Tuning a nanobody against a DNA glycosylase

Our target is a DNA-formamidopyrimidine glycosylase family protein from Acetobacteraceae.

Target sequence, possibly a single domain: MPELPEVETVMRGMRVHLEGHTISHASTHHTGLRWPFPPGLAKALSGRRVGGFARRGKYILITLSGGMVALLHLGMSGRIVLSRPDADEPVAPPARPAHLVIETRAGARCGLVDPRRFGMVDLV

Starting nanobody, numbered sequentially along the chain: QVQLVESGGGLVQAGGSLRLSCAASGFTSDPVLLAWYRQAPGKEREWVAAIIPVLREIKYADSVKGRFTISRDNAKNTVYLQMNSLKPEDTAVYYCYVISDGRYWGQGTQVTVSA

Folding the sequences together gives this model.
């Protein structure tokens, strides 16, 4: 049976842009979503290589170098905005500020936009 | 909705063992993460051990590797932490942590390791 197809599609898009790449910079806007962001989230992500992706229900799990795992839930309104480093077109700014941004050394950007802030980010 | 009840804490001499239990109820979906954290007086809460079922991974903090074992009994909806070769620096309140349809903490159980 098909799994939650929207979350699966989002995870696969993130994989294409991020898997195997090293995070050069991360930033947050606001203190959190449904819950506060883990303390030091942006700093903890910086410098880590993205190892892979898994999904459980509506949770996306991101394996990172050093044995770290990020857990992401989009809630009702959350979405992922992805941009490529080599696009010929100017990258349009997102219509809403992203609550979490990850940039890779190769120049890809991944932004989590969650206007209702019903989602979740955790790091273990 | 999810309720977590820890037990098994207490006072033990250095080198001794304890087994912590966390009885979990009220799950509406399978857990994504099952973990133990601890907090010593005056310090920040720190991660100790985790089970990540979808990854088939069990993870430990460096400070407890080889001494602590996290395990799960699905039939009893219970998570365990077997703590062997305890040291005074393991003294802390230990918290059960579960992510399922939300994130949940237990109330904590005190572990005190005397020299």
């Amino acid at each position: 049976m098909p799994e939650l197809p929207e979350v699966e599609t989002v995870m696969r898009g993130m994989r294409v842009h991020l898997e195997g790449h090293t995070i050069s910079h991360a930033s947050t806007h606001h203190t959190g979503l449904r819950w506060p962001f883990p303390p030091g989230l942006a700093k903890a992500l910086s410098g880590r290589r993205v190892g892979g992706f898994a999904r459980r229900g509506k949770y996306i799990l991101i394996t990172l170098s050093g044995g770290m795992v990020a857990l992401l839930h989009l809630g009702m309104s959350g979405r992922i905005v992805l941009s490529r480093p080599d696009a010929d077109e100017p990258v349009a700014p997102p219509a809403r500020p992203a609550h979490l941004v990850i940039e890779t050394r190769a120049g890809a950007r991944c932004g989590l936009v969650d206007p209702r802030r019903f989602g979740m980010v955790d790091l273990v | 909705q999810v309720q977590l009840v820890e037990s098994g804490g207490g006072l033990v001499q250095a080198g001794g063992s304890l087994r912590l239990s966390c009885a979990a109820s009220g799950f509406t979906s399978d857990p994504v993460l099952l973990a133990w954290y601890r907090q010593a007086p005056g310090k920040e809460r720190e991660w100790v051990a985790a089970i990540i079922p979808v990854l088939r991974e069990i993870k430990y903090a460096d400070s407890v590797k080889g001494r602590f074992t996290i395990s799960r009994d699905n039939a009893k909806n219970t998570v365990y932490l077997q703590m062997n070769s305890l040291k005074p620096e393991d003294t802390a309140v230990y918290y059960c942590y579960v992510i399922s349809d939300g994130r949940y903490w237990g109330q904590g159980t005190q572990v005190t390791v005397s020299a």

Every structure and outcome here is computed by a structural model, so each is plausible but unconfirmed by experiment.

We begin with two mutations in the binder's CDR2, I52L and K59N, and predicted affinity rises. I52 rests against the target's V69 alone, whereas leucine also reaches L71 and V124. At binder position 59, asparagine keeps the hydrogen bond that lysine makes to the backbone of target G67. Farther off, the binder's framework residue E44 comes to lie against target P39. Fuller hydrophobic packing could explain the gain, but this variant cannot separate the two mutations. We keep both in the template, the best design so far, on which each new variant is built.

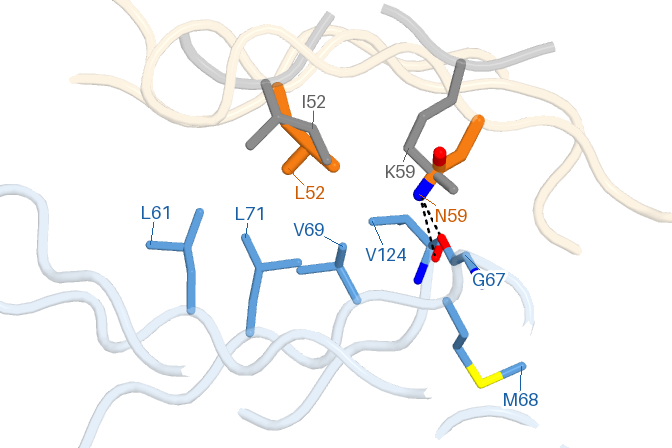
I52L and K59N near target G67, V69, L71 and V124, with old side chains in gray, new ones in orange and target residues in blue. The close-ups each come from a single predicted structure, whose polar contacts are dashed; a bond that most other predictions lack is treated as absent in the text.

Next we pair L33I in CDR1 with N59T. This variant scores far below the template. Before the change, binder L33 leans on target V124 and N59 bonds to the target backbone. Afterwards the model cannot place the nanobody reliably, so we have no new contacts to read. Both replacements branch close to the main chain, which may fit poorly here, but either could be responsible.

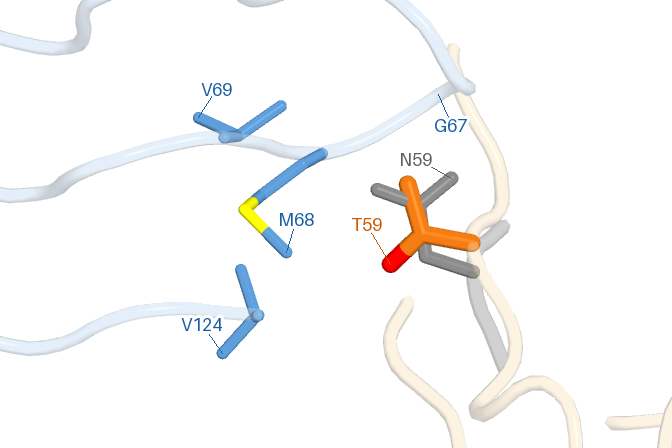
N59T beside target G67, M68, V69 and V124.

Now take E57Q, in CDR2, which is predicted to boost binding. The glutamate only grazes the target's T63, G67 and V69, while glutamine forms a hydrogen bond to the G67 backbone. An amide can donate a hydrogen bond where a carboxylate cannot, and it probably sits more comfortably against this uncharged patch. Q57 joins the template.

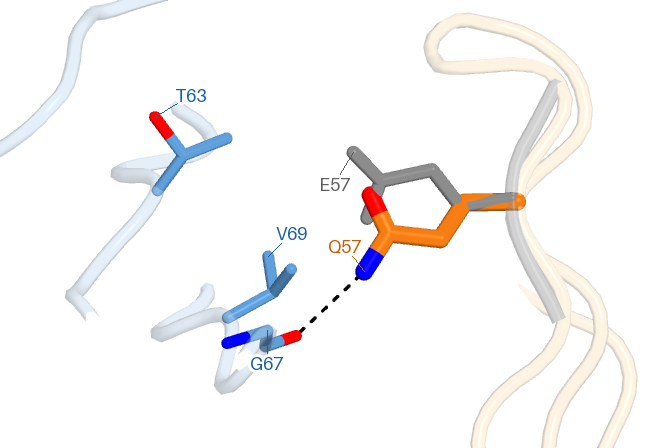
E57Q with target T63, G67 and V69.

When we combine D30E in CDR1 with N59K, predicted affinity falls sharply. E30 preserves the salt bridge to target R56 and adds some packing against it. In the current template, N59 bonds to the backbones of target G67 and V124 and also nestles against V124, but lysine keeps only the G67 bond. Binder Q57 loses its hydrogen bond too, and A50 parts from target V124. New contacts from CDR3 residues I99 and S100 apparently fail to make up for a loosened CDR2, though we cannot clear D30E of blame.

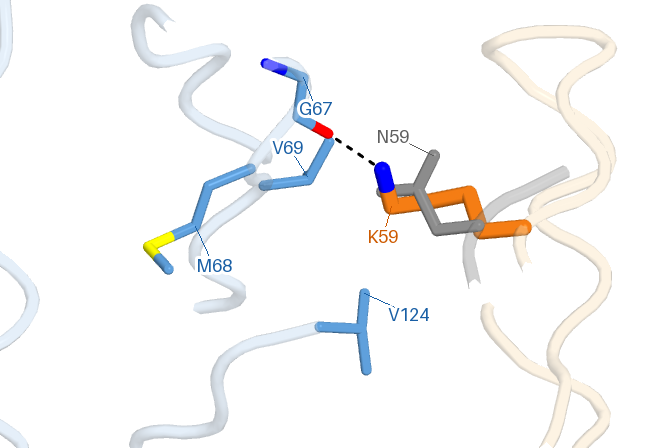
N59K alongside target G67, M68, V69 and V124.

What about L55R, in CDR2? It underperforms in silico. Leucine lies across the target's L61, T63 and V69. Arginine still touches L61 and makes a hydrogen bond to T63, but it gives up V69. The likely lesson is that a new polar bond does not repay lost packing and a charge placed on a largely nonpolar surface.

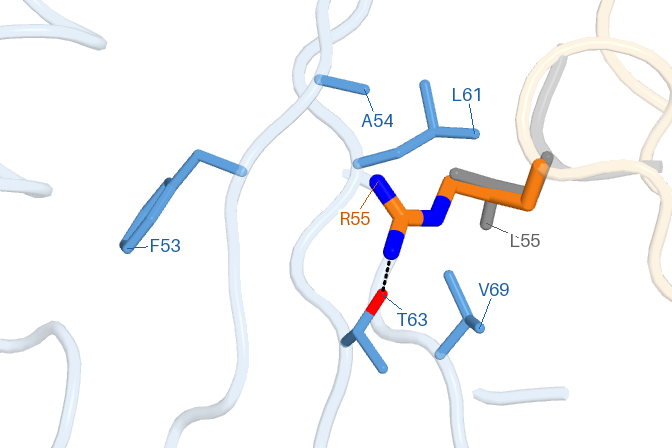
L55R near target A54, L61, T63 and V69.

We return to binder position 59 with N59P, which is predicted to be very harmful. Proline hardly reaches target G67, and the bonds to the G67 and V124 backbones vanish, as we might expect of a residue with no hydrogen to donate. Its neighbors suffer as well: binder A50 and L52 come away from target V124, and Q57 loses its bond. Although binder L33 picks up target L71, the pattern suggests that N59 helps seat the whole of CDR2.

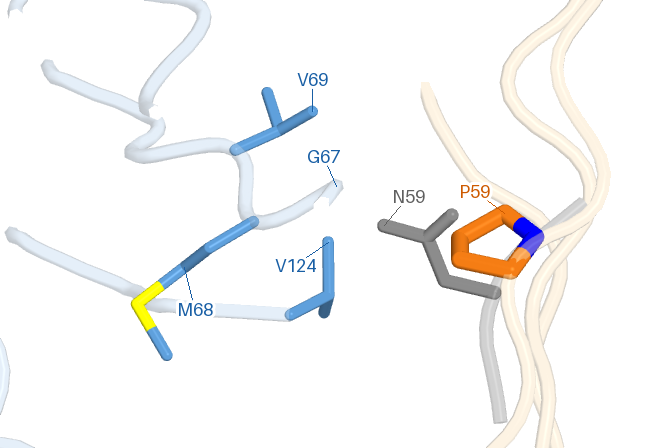
N59P with target G67, M68, V69 and V124.

The next variant carries Q57E together with R103K in CDR3, and it underperforms in silico by a wide margin. Like arginine, lysine lies against target W35 and M120, and it even adds a salt bridge to D122. But glutamate at 57 forfeits the bond to target G67, and binder N59 loses its hold on target V124. Since we have seen E57Q help on its own, its reversal plausibly accounts for part of the drop. The share due to lysine is unknown.

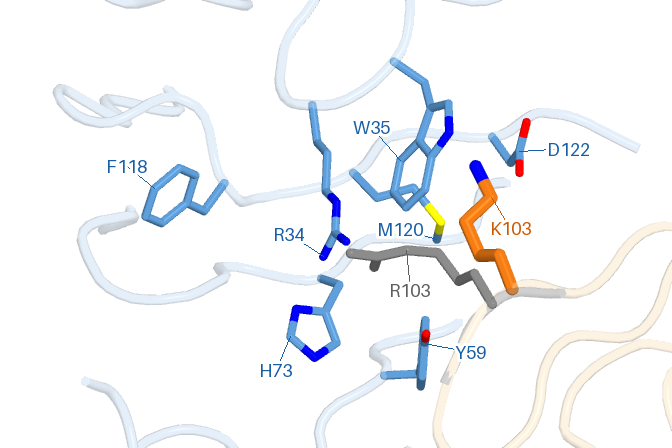
R103K among target W35, Y59, M120 and D122.

With V54N and Q57M, both in CDR2, predicted affinity falls. Asparagine at 54 touches target R56 just as valine does. Methionine at 57 settles against target G67 and V69 but cannot replace glutamine's backbone bond, and binder L52 slips off target L71. That fits a preference for an amide at 57, although V54N may contribute to the loss.

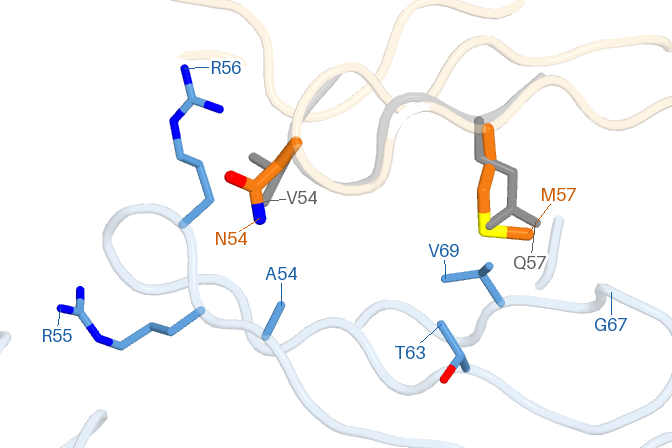
Q57M and V54N near target R56, T63, G67 and V69.

Moving to the base of CDR3, we try Y97N, and it outperforms the template in silico. Tyrosine makes a hydrogen bond to target D122, while asparagine has no lasting contact with the target at all. Instead, the binder's framework Y37 now bonds to D122, and binder L33 takes over from L52 against target L71. Perhaps removing the bulky ring lets the surrounding residues settle more favorably. We carry N97 forward.

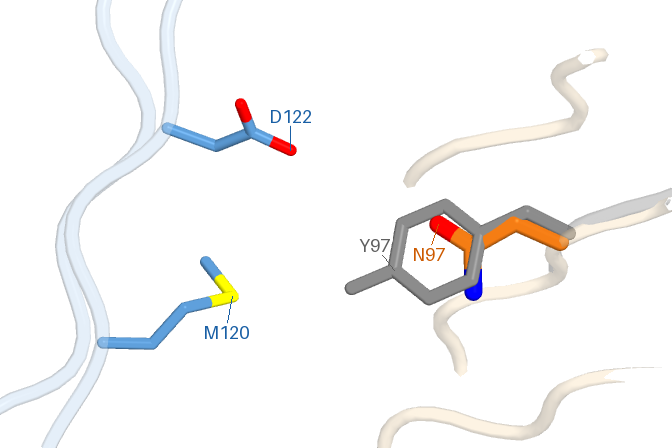
Y97N with target M120 and D122.

Further along CDR3, S100P is predicted to be harmless, with no real gain. Serine merely brushes the target's Y59, and proline makes no steady contact. Backbone hydrogen bonds appear between binder D30 and target R56, and between binder D101 and target Y59, yet they bring no net benefit. The template keeps its serine.

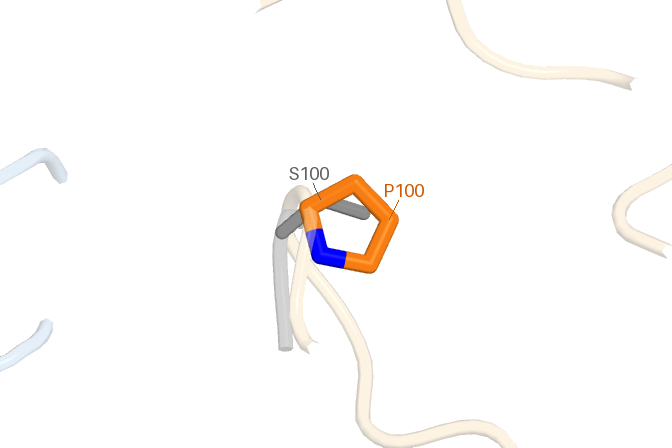
S100P, with no target residue close enough to be drawn.

Back in CDR1, D30M leaves predicted affinity about where it is. Aspartate's salt bridge to target R56 disappears, and methionine scarcely touches that arginine. The bridge thus seems to be worth little, as often happens when charged groups can interact with water nearly as well as with each other. We stay with D30.

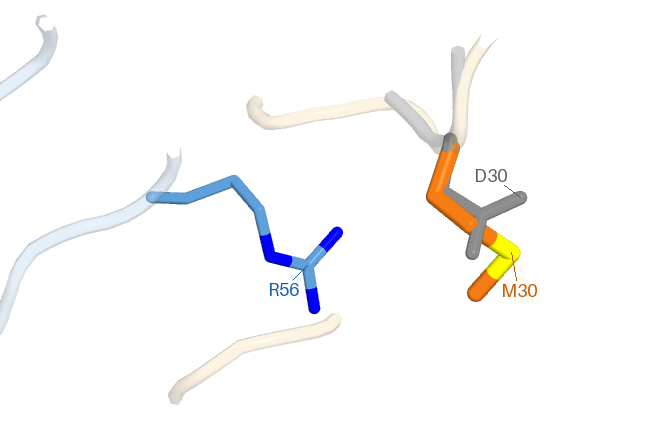
D30M beside target R56.

Then comes L52I, restoring the original CDR2 residue, and it scores level with the template. Both isomers now contact target V69 and V124, so either seems adequate. This hints that K59N matters more in our first variant, although the surroundings have changed since then. Leucine stays.

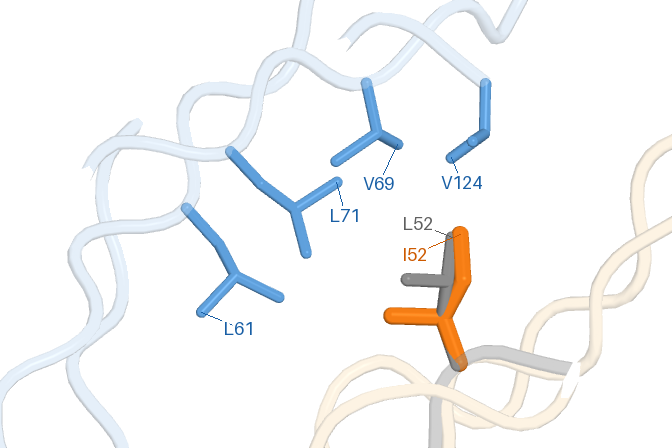
L52I near target L61, V69, L71 and V124.

In CDR3, R103L is predicted to diminish binding. In the present template, arginine stretches along target W35 and M120 and forms a salt bridge with D122. Leucine retains only W35. The site appears to reward a long side chain that offers both a packing surface and a positive tip.

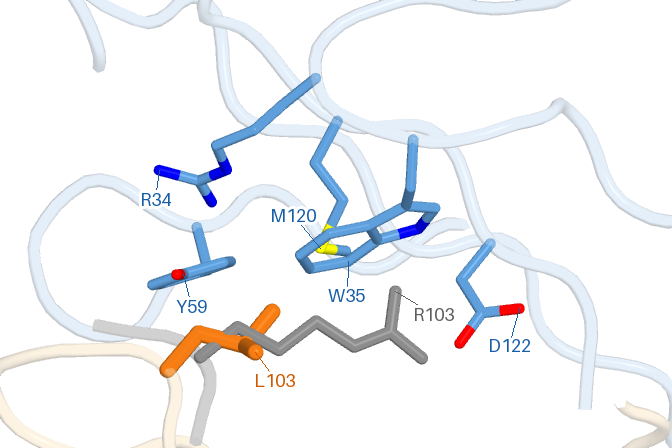
R103L with target W35, M120 and D122.

Putting L33V together with R103E gives a variant that scores far below the template. The shorter valine still meets target L71 but no longer reaches V124. Glutamate keeps the packing on target W35 and M120, adds a hydrogen bond to W35, and swaps the D122 salt bridge for one with target R34. Those contacts look respectable and do not by themselves explain so large a drop. A negative charge near D122, the gap at V124, or both may be at fault.

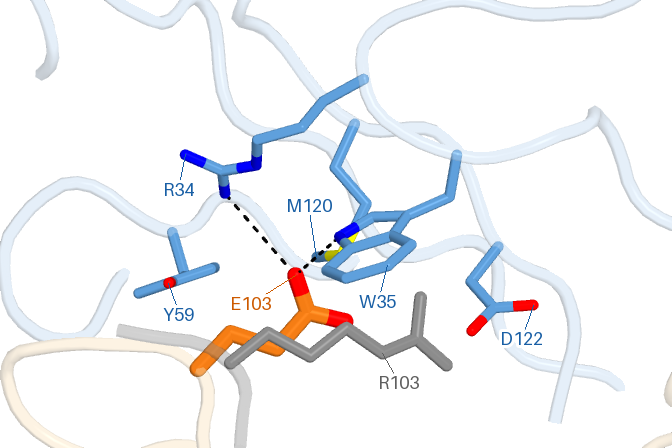
R103E among target R34, W35, M120 and D122.

Another pair, L55M and R103T, is predicted to be harmful. Methionine holds on to target L61 and T63 but trades V69 for A54. Threonine touches target W35 and bonds to target Y59, while losing M120 and D122. Both losses echo the single mutations at these positions, though we cannot divide the cost between them.

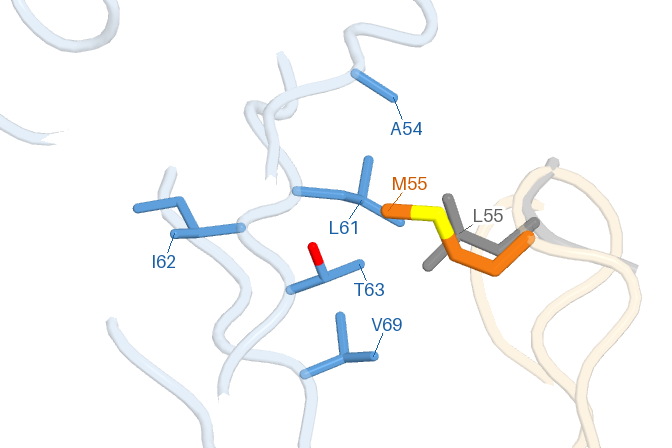
L55M near target A54, L61, T63 and V69.

Now consider I99F, in CDR3, which underperforms in silico. Isoleucine sits against target Y59 and M120, and phenylalanine extends that reach to L71 and D122, while binder S100 gains a backbone bond to target Y59. The added contacts do not explain the result. Possibly the ring crowds the interface or shields the charged D122 from water.

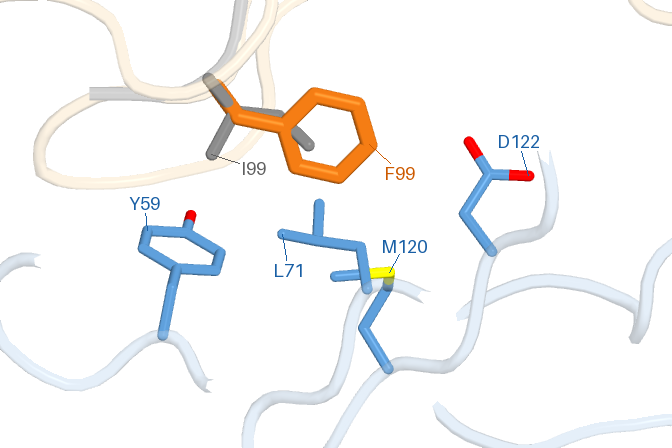
I99F with target Y59, L71, M120 and D122.

Our best design is therefore the template carrying I52L, E57Q, K59N and Y97N. It scores far above the starting nanobody, and its interface is modelled with confidence.

Final sequence: QVQLVESGGGLVQAGGSLRLSCAASGFTSDPVLLAWYRQAPGKEREWVAAILPVLRQINYADSVKGRFTISRDNAKNTVYLQMNSLKPEDTAVYYCNVISDGRYWGQGTQVTVSA

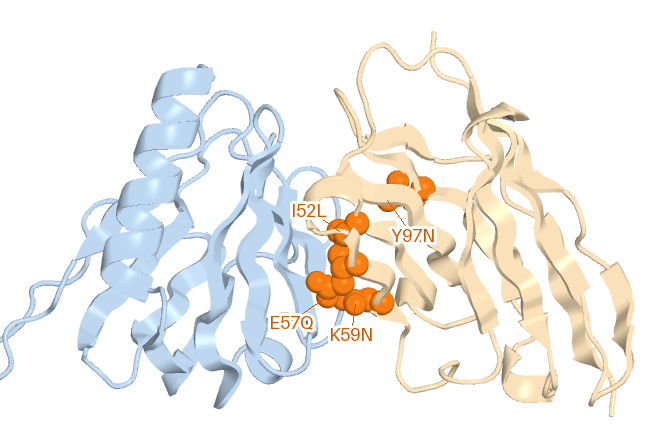
The whole final complex, with the target in pale blue, the binder in pale orange and the side chains that differ from the start as orange spheres.

So what does this target want from a binder? The predictions favor aliphatic side chains over the target's strands: leucine at binder position 33 against L71 and V124, leucine or isoleucine at 52 against V69 and V124, leucine at 55 across L61, T63 and V69, and isoleucine at 99 against Y59 and M120. They favor neutral amides in CDR2, with Q57 and N59 bonding to the target backbone at G67, and N59 also at V124. In CDR3 they prefer arginine at 103, spanning target W35, M120 and D122, and asparagine over tyrosine at 97, with binder Y37 bonding to D122 instead. Binder positions 30 and 100 look more forgiving.

The predictions argue against charge at binder positions 55 and 57, proline at 59, an aromatic ring at 99 and a shorter, uncharged residue at 103. Paired mutations also cast doubt on lysine or threonine at 59, isoleucine or valine at 33, and glutamate at 103. Above all, they favor keeping CDR2 seated on the target's backbone and hydrophobic surface over simply adding contacts.